The target is the ATP-dependent DNA ligase family profile domain-containing protein.

Target sequence: MARKPTARSEFVMFDVVYEDGSQRSNRKVDADLLGGLDGDEPARAAIMEQDRAISEKSGLPPLNIKTIKRSGK

Starting nanobody, numbered sequentially rather than by an antibody scheme: QVQLQESGGGLVQAGGSLRLSCAASGSIFSIYLIGWYRQAPGKEREFVAAILTGVYTRYRDSVKGRFTISRDNAKNTVYLQMNSLKPEDTAVYYCAAFLYRDGEPYTYWGQGTQVTVSS

All structures and binding changes described here are computational predictions, not experimental observations.

## Step 1: Positions 32, 56 and 98

Y32F + Y56E + F98L scored far below the starting design, which remained the baseline. Binder Y32, in CDR1, had hydrogen-bonded to target D51 and, through backbone, to R24, while lying against R24, R27 and I54. Binder Y56, in CDR2, had touched target S22 and L63, and F98, in CDR3, had covered the target helix at I54, K57 and S58. Losing a hydroxyl and two aromatic rings may have disrupted these contacts, but the variant could not be placed reliably.

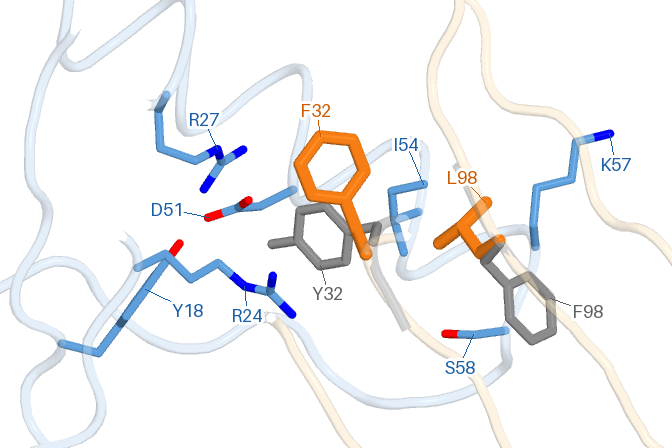
Y32F + F98L overlaid on the baseline pose, with old side chains gray, new ones orange and target residues, including D51, I54 and K57, blue. Each close-up shows one of several predicted models, with close polar atoms joined by dashes; only those that persist from model to model count as bonds in the text.

## Step 2: Positions 32, 58 and 100

With Y32R + R58Y + Y100Q, predicted binding was much weaker. In the baseline, binder R58 hydrogen-bonded to the backbone of target P61, and binder Y100 rested on target Q50 and A53. No dependable structure emerged. An arginine at 32 might have been repelled by target R24 and R27, although any of the replacements could have contributed.

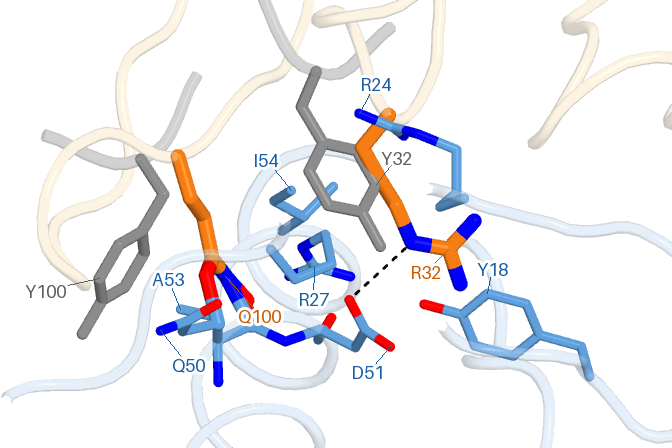
Y32R + Y100Q near target R24, R27, Q50 and D51.

## Step 3: Position 98

F98M alone made the modelled interface deteriorate sharply. The binding geometry became uncertain, but the single replacement showed how much this position mattered. Methionine is hydrophobic yet flexible, and probably could not reproduce the flat surface that phenylalanine presented to target I54, K57 and S58.

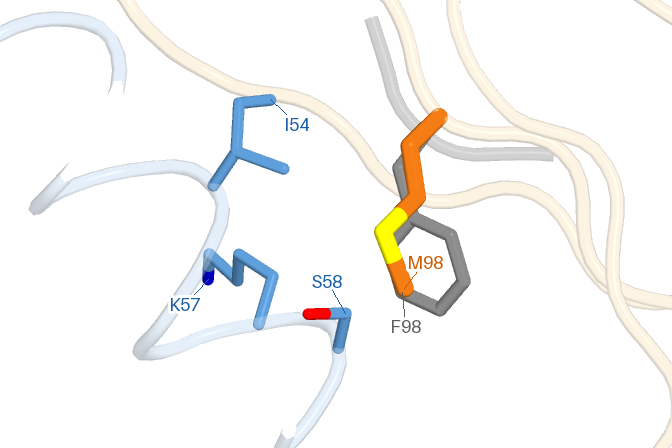
F98M overlaid on the baseline pose beside target I54, K57 and S58.

## Step 4: Positions 53, 105 and 107

T53Q + P105V + T107E ranked about level with the baseline and was not kept. Binder Q53 settled against target R24, which threonine had only grazed. V105 retained proline's contacts with target A53 and K57 and added I54, while E107, despite its complementary charge, stayed at the fringe of target K57. Elsewhere, binder Y56 reached target Q23, but binder F98 lost target I54, so gains and losses may have cancelled.

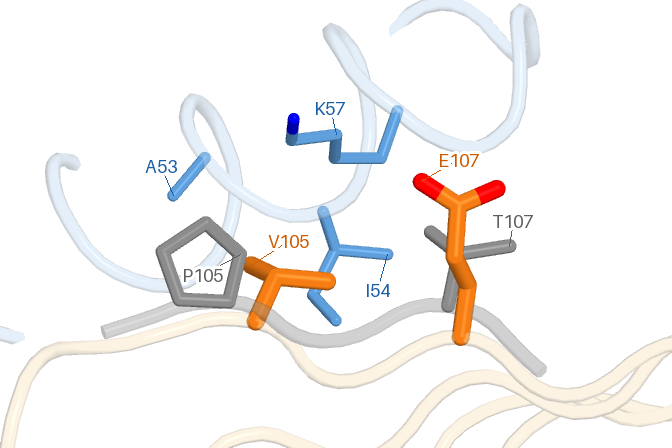
P105V + T107E with target A53, I54 and K57.

## Step 5: Positions 52, 58 and 98

Computed binding went down steeply with L52E + R58F + F98Y. Binder L52 had leaned on target R24, and offering that arginine an acidic partner did not rescue this combination. Phenylalanine at 58 could not donate a side-chain hydrogen bond, and tyrosine at 98 added a hydroxyl to a packing surface. Without a trustworthy pose, these remained only possible causes.

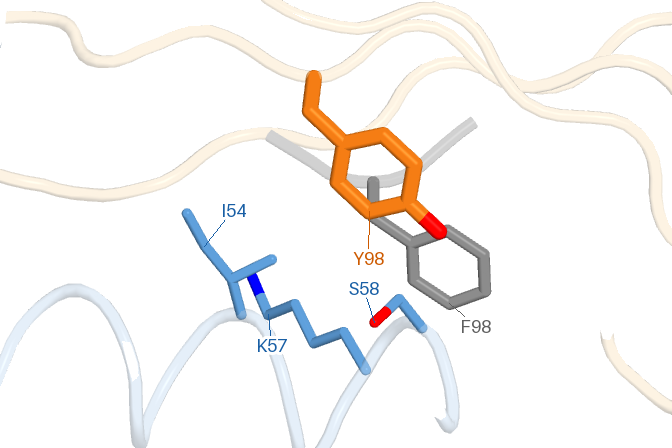
F98Y beside target I54, K57 and S58.

## Step 6: Position 32

Y32W ranked worse than the baseline. Its new contacts could not be established, but aromatic character alone was apparently insufficient. Tryptophan is larger than tyrosine and lacks its hydroxyl, so it may have fitted poorly among target R24, R27 and I54 or missed the hydrogen bond to D51.

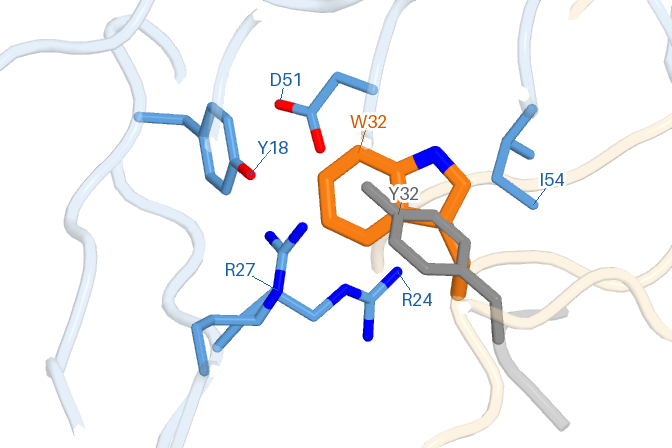
Y32W among target R24, R27, D51 and I54.

## Step 7: Position 33

Predicted binding was weaker with L33G. Binder L33 and framework residue F47 had both lain against L60 in a target loop, forming a small hydrophobic cluster. Glycine removed the leucine's share of that surface and may also have loosened CDR1, though the variant's placement was too uncertain to confirm either effect.

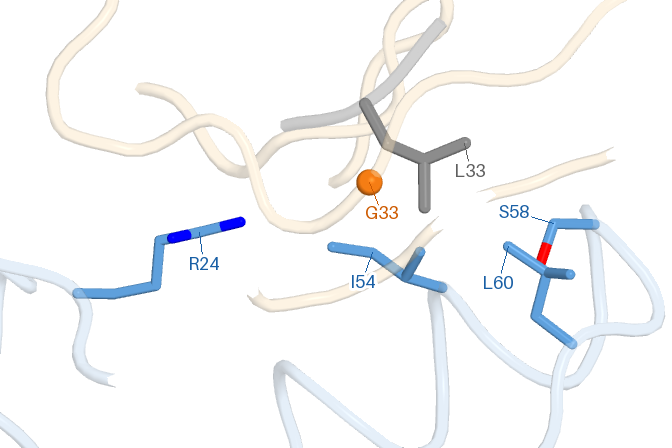
L33G near target I54, S58 and L60.

## Step 8: Positions 56, 58 and 98

Y56L + R58N + F98R scored far below the baseline. No reliable arrangement of the complex was found. Arginine at 98 would have brought positive charge near target K57, and the shorter asparagine at 58 might not have reached the backbone of target P61. Neither effect could be separated from losing the ring at binder position 56.

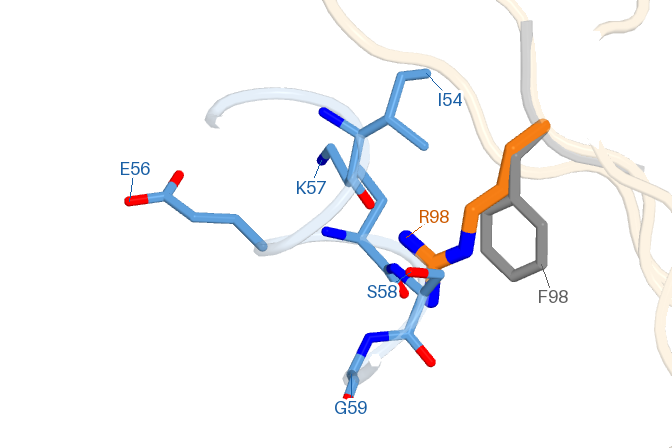
F98R overlaid on the baseline pose near target I54, K57 and S58.

## Step 9: Position 52

The modelled interface deteriorated with L52R. Leucine had offered a neutral, nonpolar surface to target R24, whereas arginine would have set one positive charge beside another. Repulsion or excess length was a plausible explanation, although the new side chain's position was unresolved.

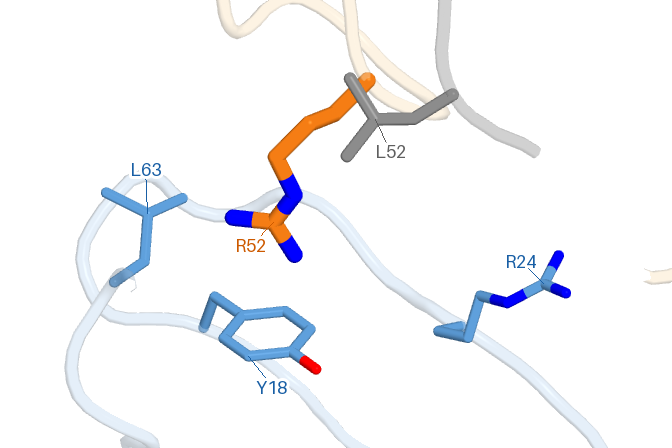
L52R with target Y18, R24 and L63.

## Step 10: Positions 32, 50 and 98

Y32M + A50L + F98W ranked worse than the baseline. Methionine removed the ring and hydroxyl at binder position 32. The other replacements added bulk, both where binder A50 had just brushed target L60 and where F98 had met the target helix. Crowding was possible, but there was no credible pose in which to check it.

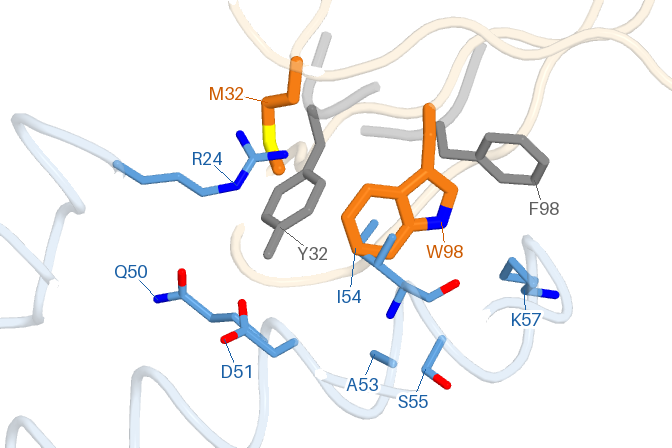
Y32M + F98W overlaid on the baseline pose near target R24, D51, I54 and K57.

## Step 11: Positions 52, 53 and 100

For L52V + T53S + Y100R, computed binding went far down. The CDR2 replacements shortened the side chains facing target R24, and Y100R exchanged the ring lying on target Q50 and A53 for a flexible, charged group. Packing may have suffered at both sites, though the variant's contacts could not be assigned.

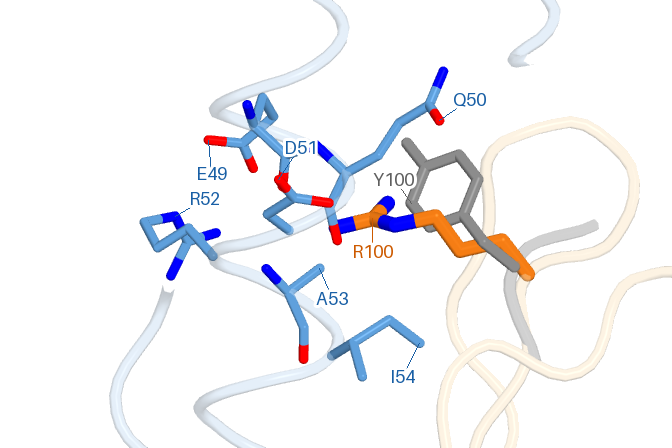
Y100R overlaid on the baseline pose beside target Q50, A53 and I54.

## Step 12: Positions 32, 98 and 99

Y32W + F98T + L99V scored below the baseline. Its structure on the target was uncertain. Y32W had already been unfavorable alone, and threonine at 98 offered much less surface to the target helix than phenylalanine. Binder L99 had only skimmed target I54, and the effect of shortening it was not isolated.

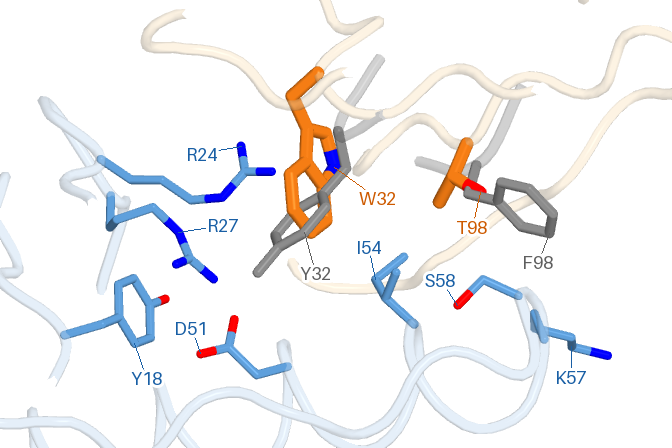
Y32W + F98T overlaid on the baseline pose near target R24, D51, I54 and K57.

## Step 13: Position 105

P105I gave weaker predicted binding. Proline had sat against target A53 and K57, and the isoleucine variant had no well-defined binding mode. Because valine had been tolerated alongside other replacements in step 4, proline itself did not seem indispensable. Isoleucine may have been too large, or those other replacements may have masked a cost.

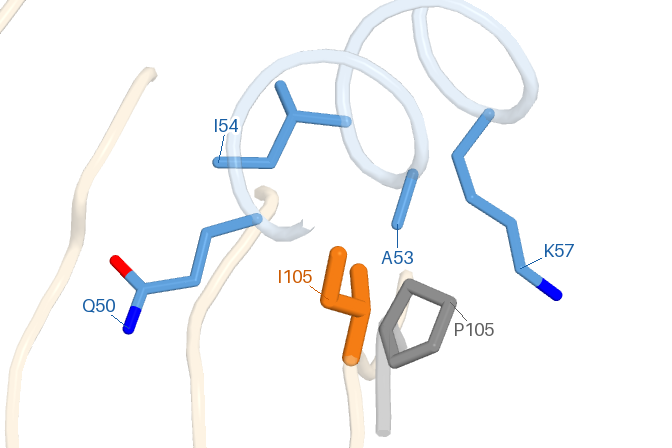
P105I beside target Q50, A53, I54 and K57.

## Step 14: Positions 52, 53 and 100

L52I + T53N + Y100L ranked better and became the new baseline. Binder I52 lay against target L63, where leucine had contacted R24. Binder N53 hydrogen-bonded to target S22 and R24 and packed against the latter, which threonine had scarcely reached. Its amide, able to both donate and accept hydrogen bonds, seemed well suited to this polar strand.

In CDR3, L100 kept the contact with target Q50 and exchanged A53 for the larger hydrophobic surface of I54. The unchanged binder D102 gained contact with target F11 and a salt bridge to K28, while binder Y32 lost target R27. The replacements were carried forward together, and none could be credited individually.

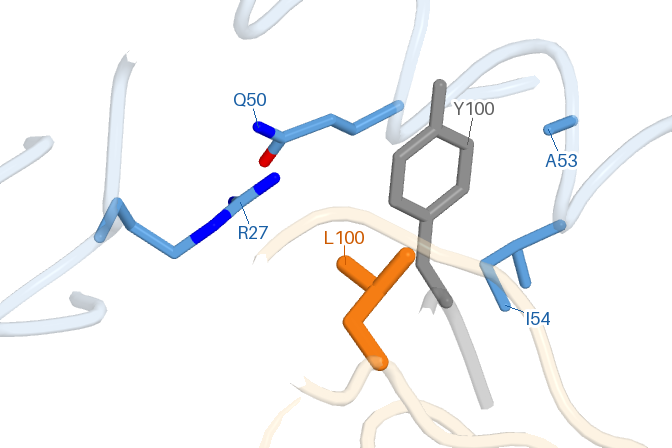
Y100L with target R27, Q50, A53 and I54.

## Step 15: Position 56

With Y56T, the modelled interface improved greatly, and this variant became the baseline. Tyrosine had been resting on target D20 and L63, whereas threonine hydrogen-bonded to D20. A short hydroxyl-bearing side chain probably suited this acidic loop residue better than a bulky ring did. Binder R58 lost its hydrogen bond to the backbone of target P61, suggesting that this bond was dispensable here.

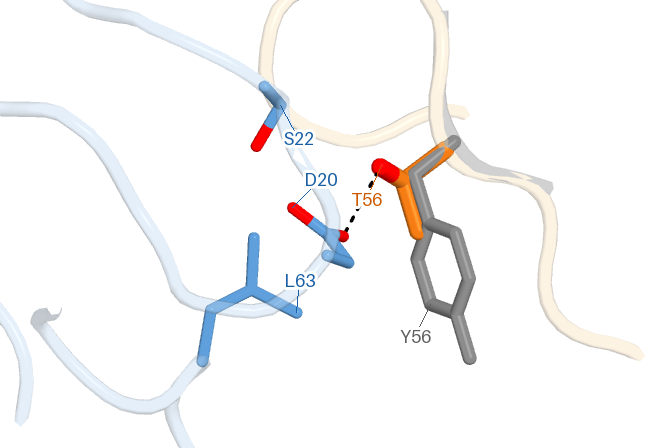
Y56T near target D20, S22 and L63.

## Step 16: Position 33

L33W scored far below the new baseline. Tryptophan kept leucine's contact with target L60 and also reached I54 and S58, so the contacts alone did not explain the loss. Together with the glycine result, this suggested a space suited to a medium-sized hydrophobic residue.

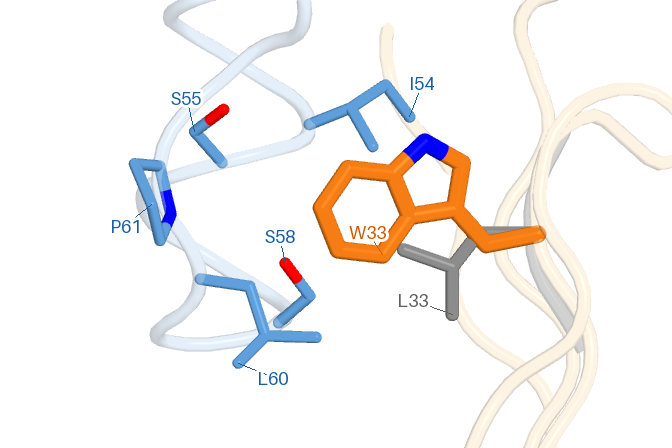
L33W among target I54, S58 and L60.

## Step 17: Positions 56, 99 and 105

Predicted binding was much weaker with T56Y + L99E + P105V. The restored tyrosine traded the hydrogen bond to target D20 for packing against D20 and L63, and binder E99 made no lasting contact. V105 again added target I54 as binder F98 lost it, and binder D102 lost target F11. Given step 15, the reversal at 56 probably accounted for part of the decline.

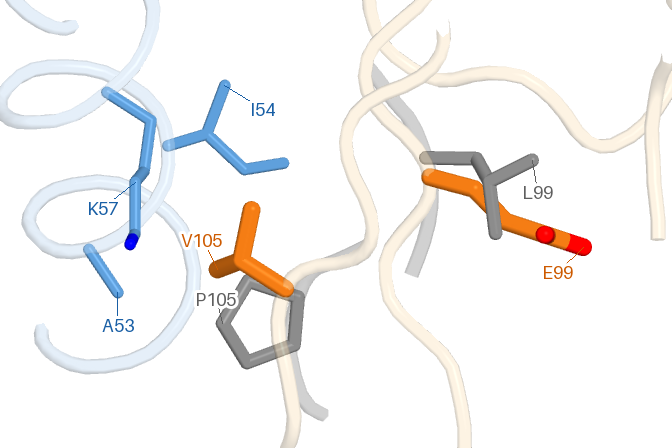
L99E + P105V near target A53, I54 and K57.

## Step 18: Position 53

N53D sent computed binding sharply down. Aspartate still lay against target R24, but formed no salt bridge and lost asparagine's hydrogen bond and packing with S22. Binder I52 and V55 also parted from target L63 and S22, respectively. Binder Y32 regained a hydrogen bond to target D51, which did not compensate. Since aspartate and asparagine are similar in shape, the neutral amide with its hydrogen-bond donor was probably what mattered.

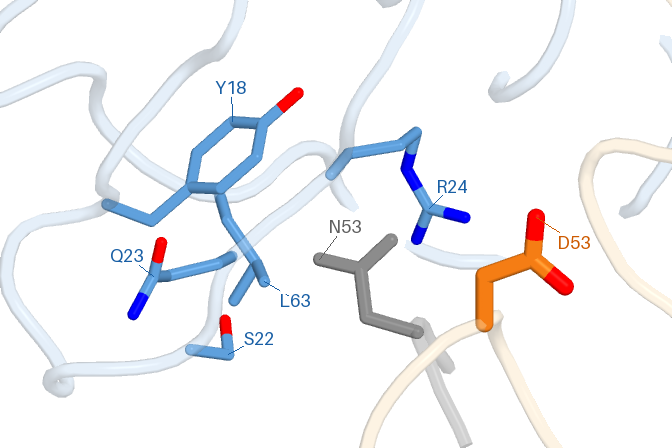
N53D beside target S22, R24 and L63.

## Step 19: Positions 32, 58 and 102

Y32R + R58K + D102G ranked far worse than the baseline. Where tyrosine had rested on target D51 and I54, binder R32 kept I54 and formed a salt bridge with D51, but came close to the positive charges of target R24 and R27. K58 lost arginine's marginal contact with target L63, and G102 gave up target F11 and the salt bridge to K28. Repulsion and the missing aspartate may have outweighed the gains, which included binder L33 touching target S58 and binder N53 hydrogen-bonding to target R24.

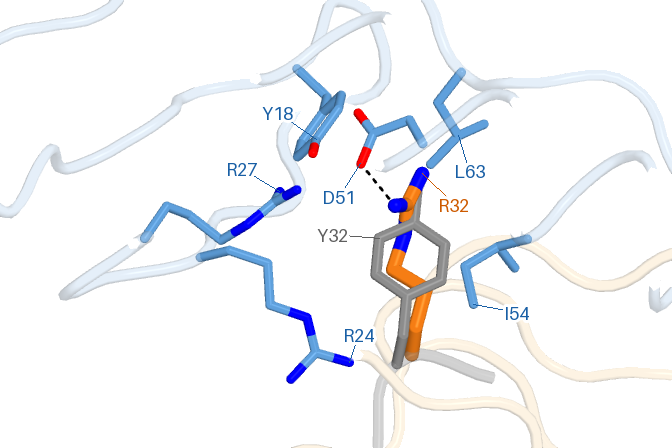
Y32R among target R24, R27, D51 and I54.

## The resulting design and what the target favors

The best design in the series came from step 15, carried L52I + T53N + Y56T + Y100L, and ranked far better than the start, with a confidently predicted interface.

Final sequence: QVQLQESGGGLVQAGGSLRLSCAASGSIFSIYLIGWYRQAPGKEREFVAAIINGVTTRYRDSVKGRFTISRDNAKNTVYLQMNSLKPEDTAVYYCAAFLLRDGEPYTYWGQGTQVTVSS

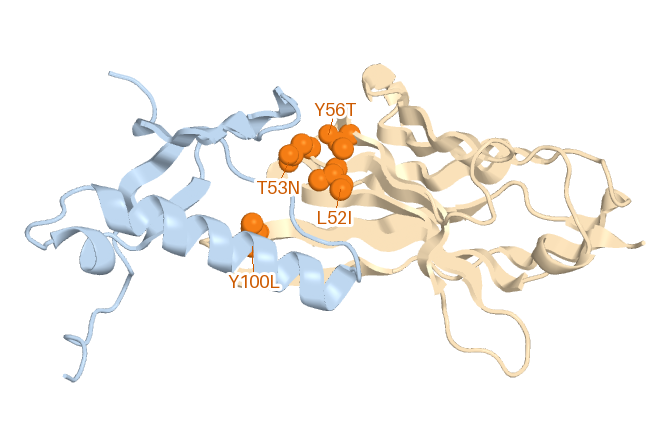
The whole final complex, with the target pale blue, the binder pale orange and side chains that differ from the start as orange spheres.

Along the target helix and neighboring L60, the predictions favored closely fitted, mostly hydrophobic binder side chains: tyrosine at 32, leucine at 33 and phenylalanine at 98. Binder F47, L100 and P105 completed this surface, and Y37 hydrogen-bonded to the backbone of target S58. Around target D20, S22 and R24, the preference was for small, neutral hydrogen-bonding residues, asparagine at 53 and threonine at 56, supported by nonpolar I52 and V55 and a backbone hydrogen bond from binder I31 to target R24. Binder D102 supplied an acidic partner for target K28.

The predictions argued against replacing binder F98 or Y32, making position 33 very small or very large, or placing aspartate at 53, tyrosine at 56 or isoleucine at 105. Designs with arginine near target R24 also fared poorly. Overall, computed binding favored matching size and polarity at each site over simply adding contacts.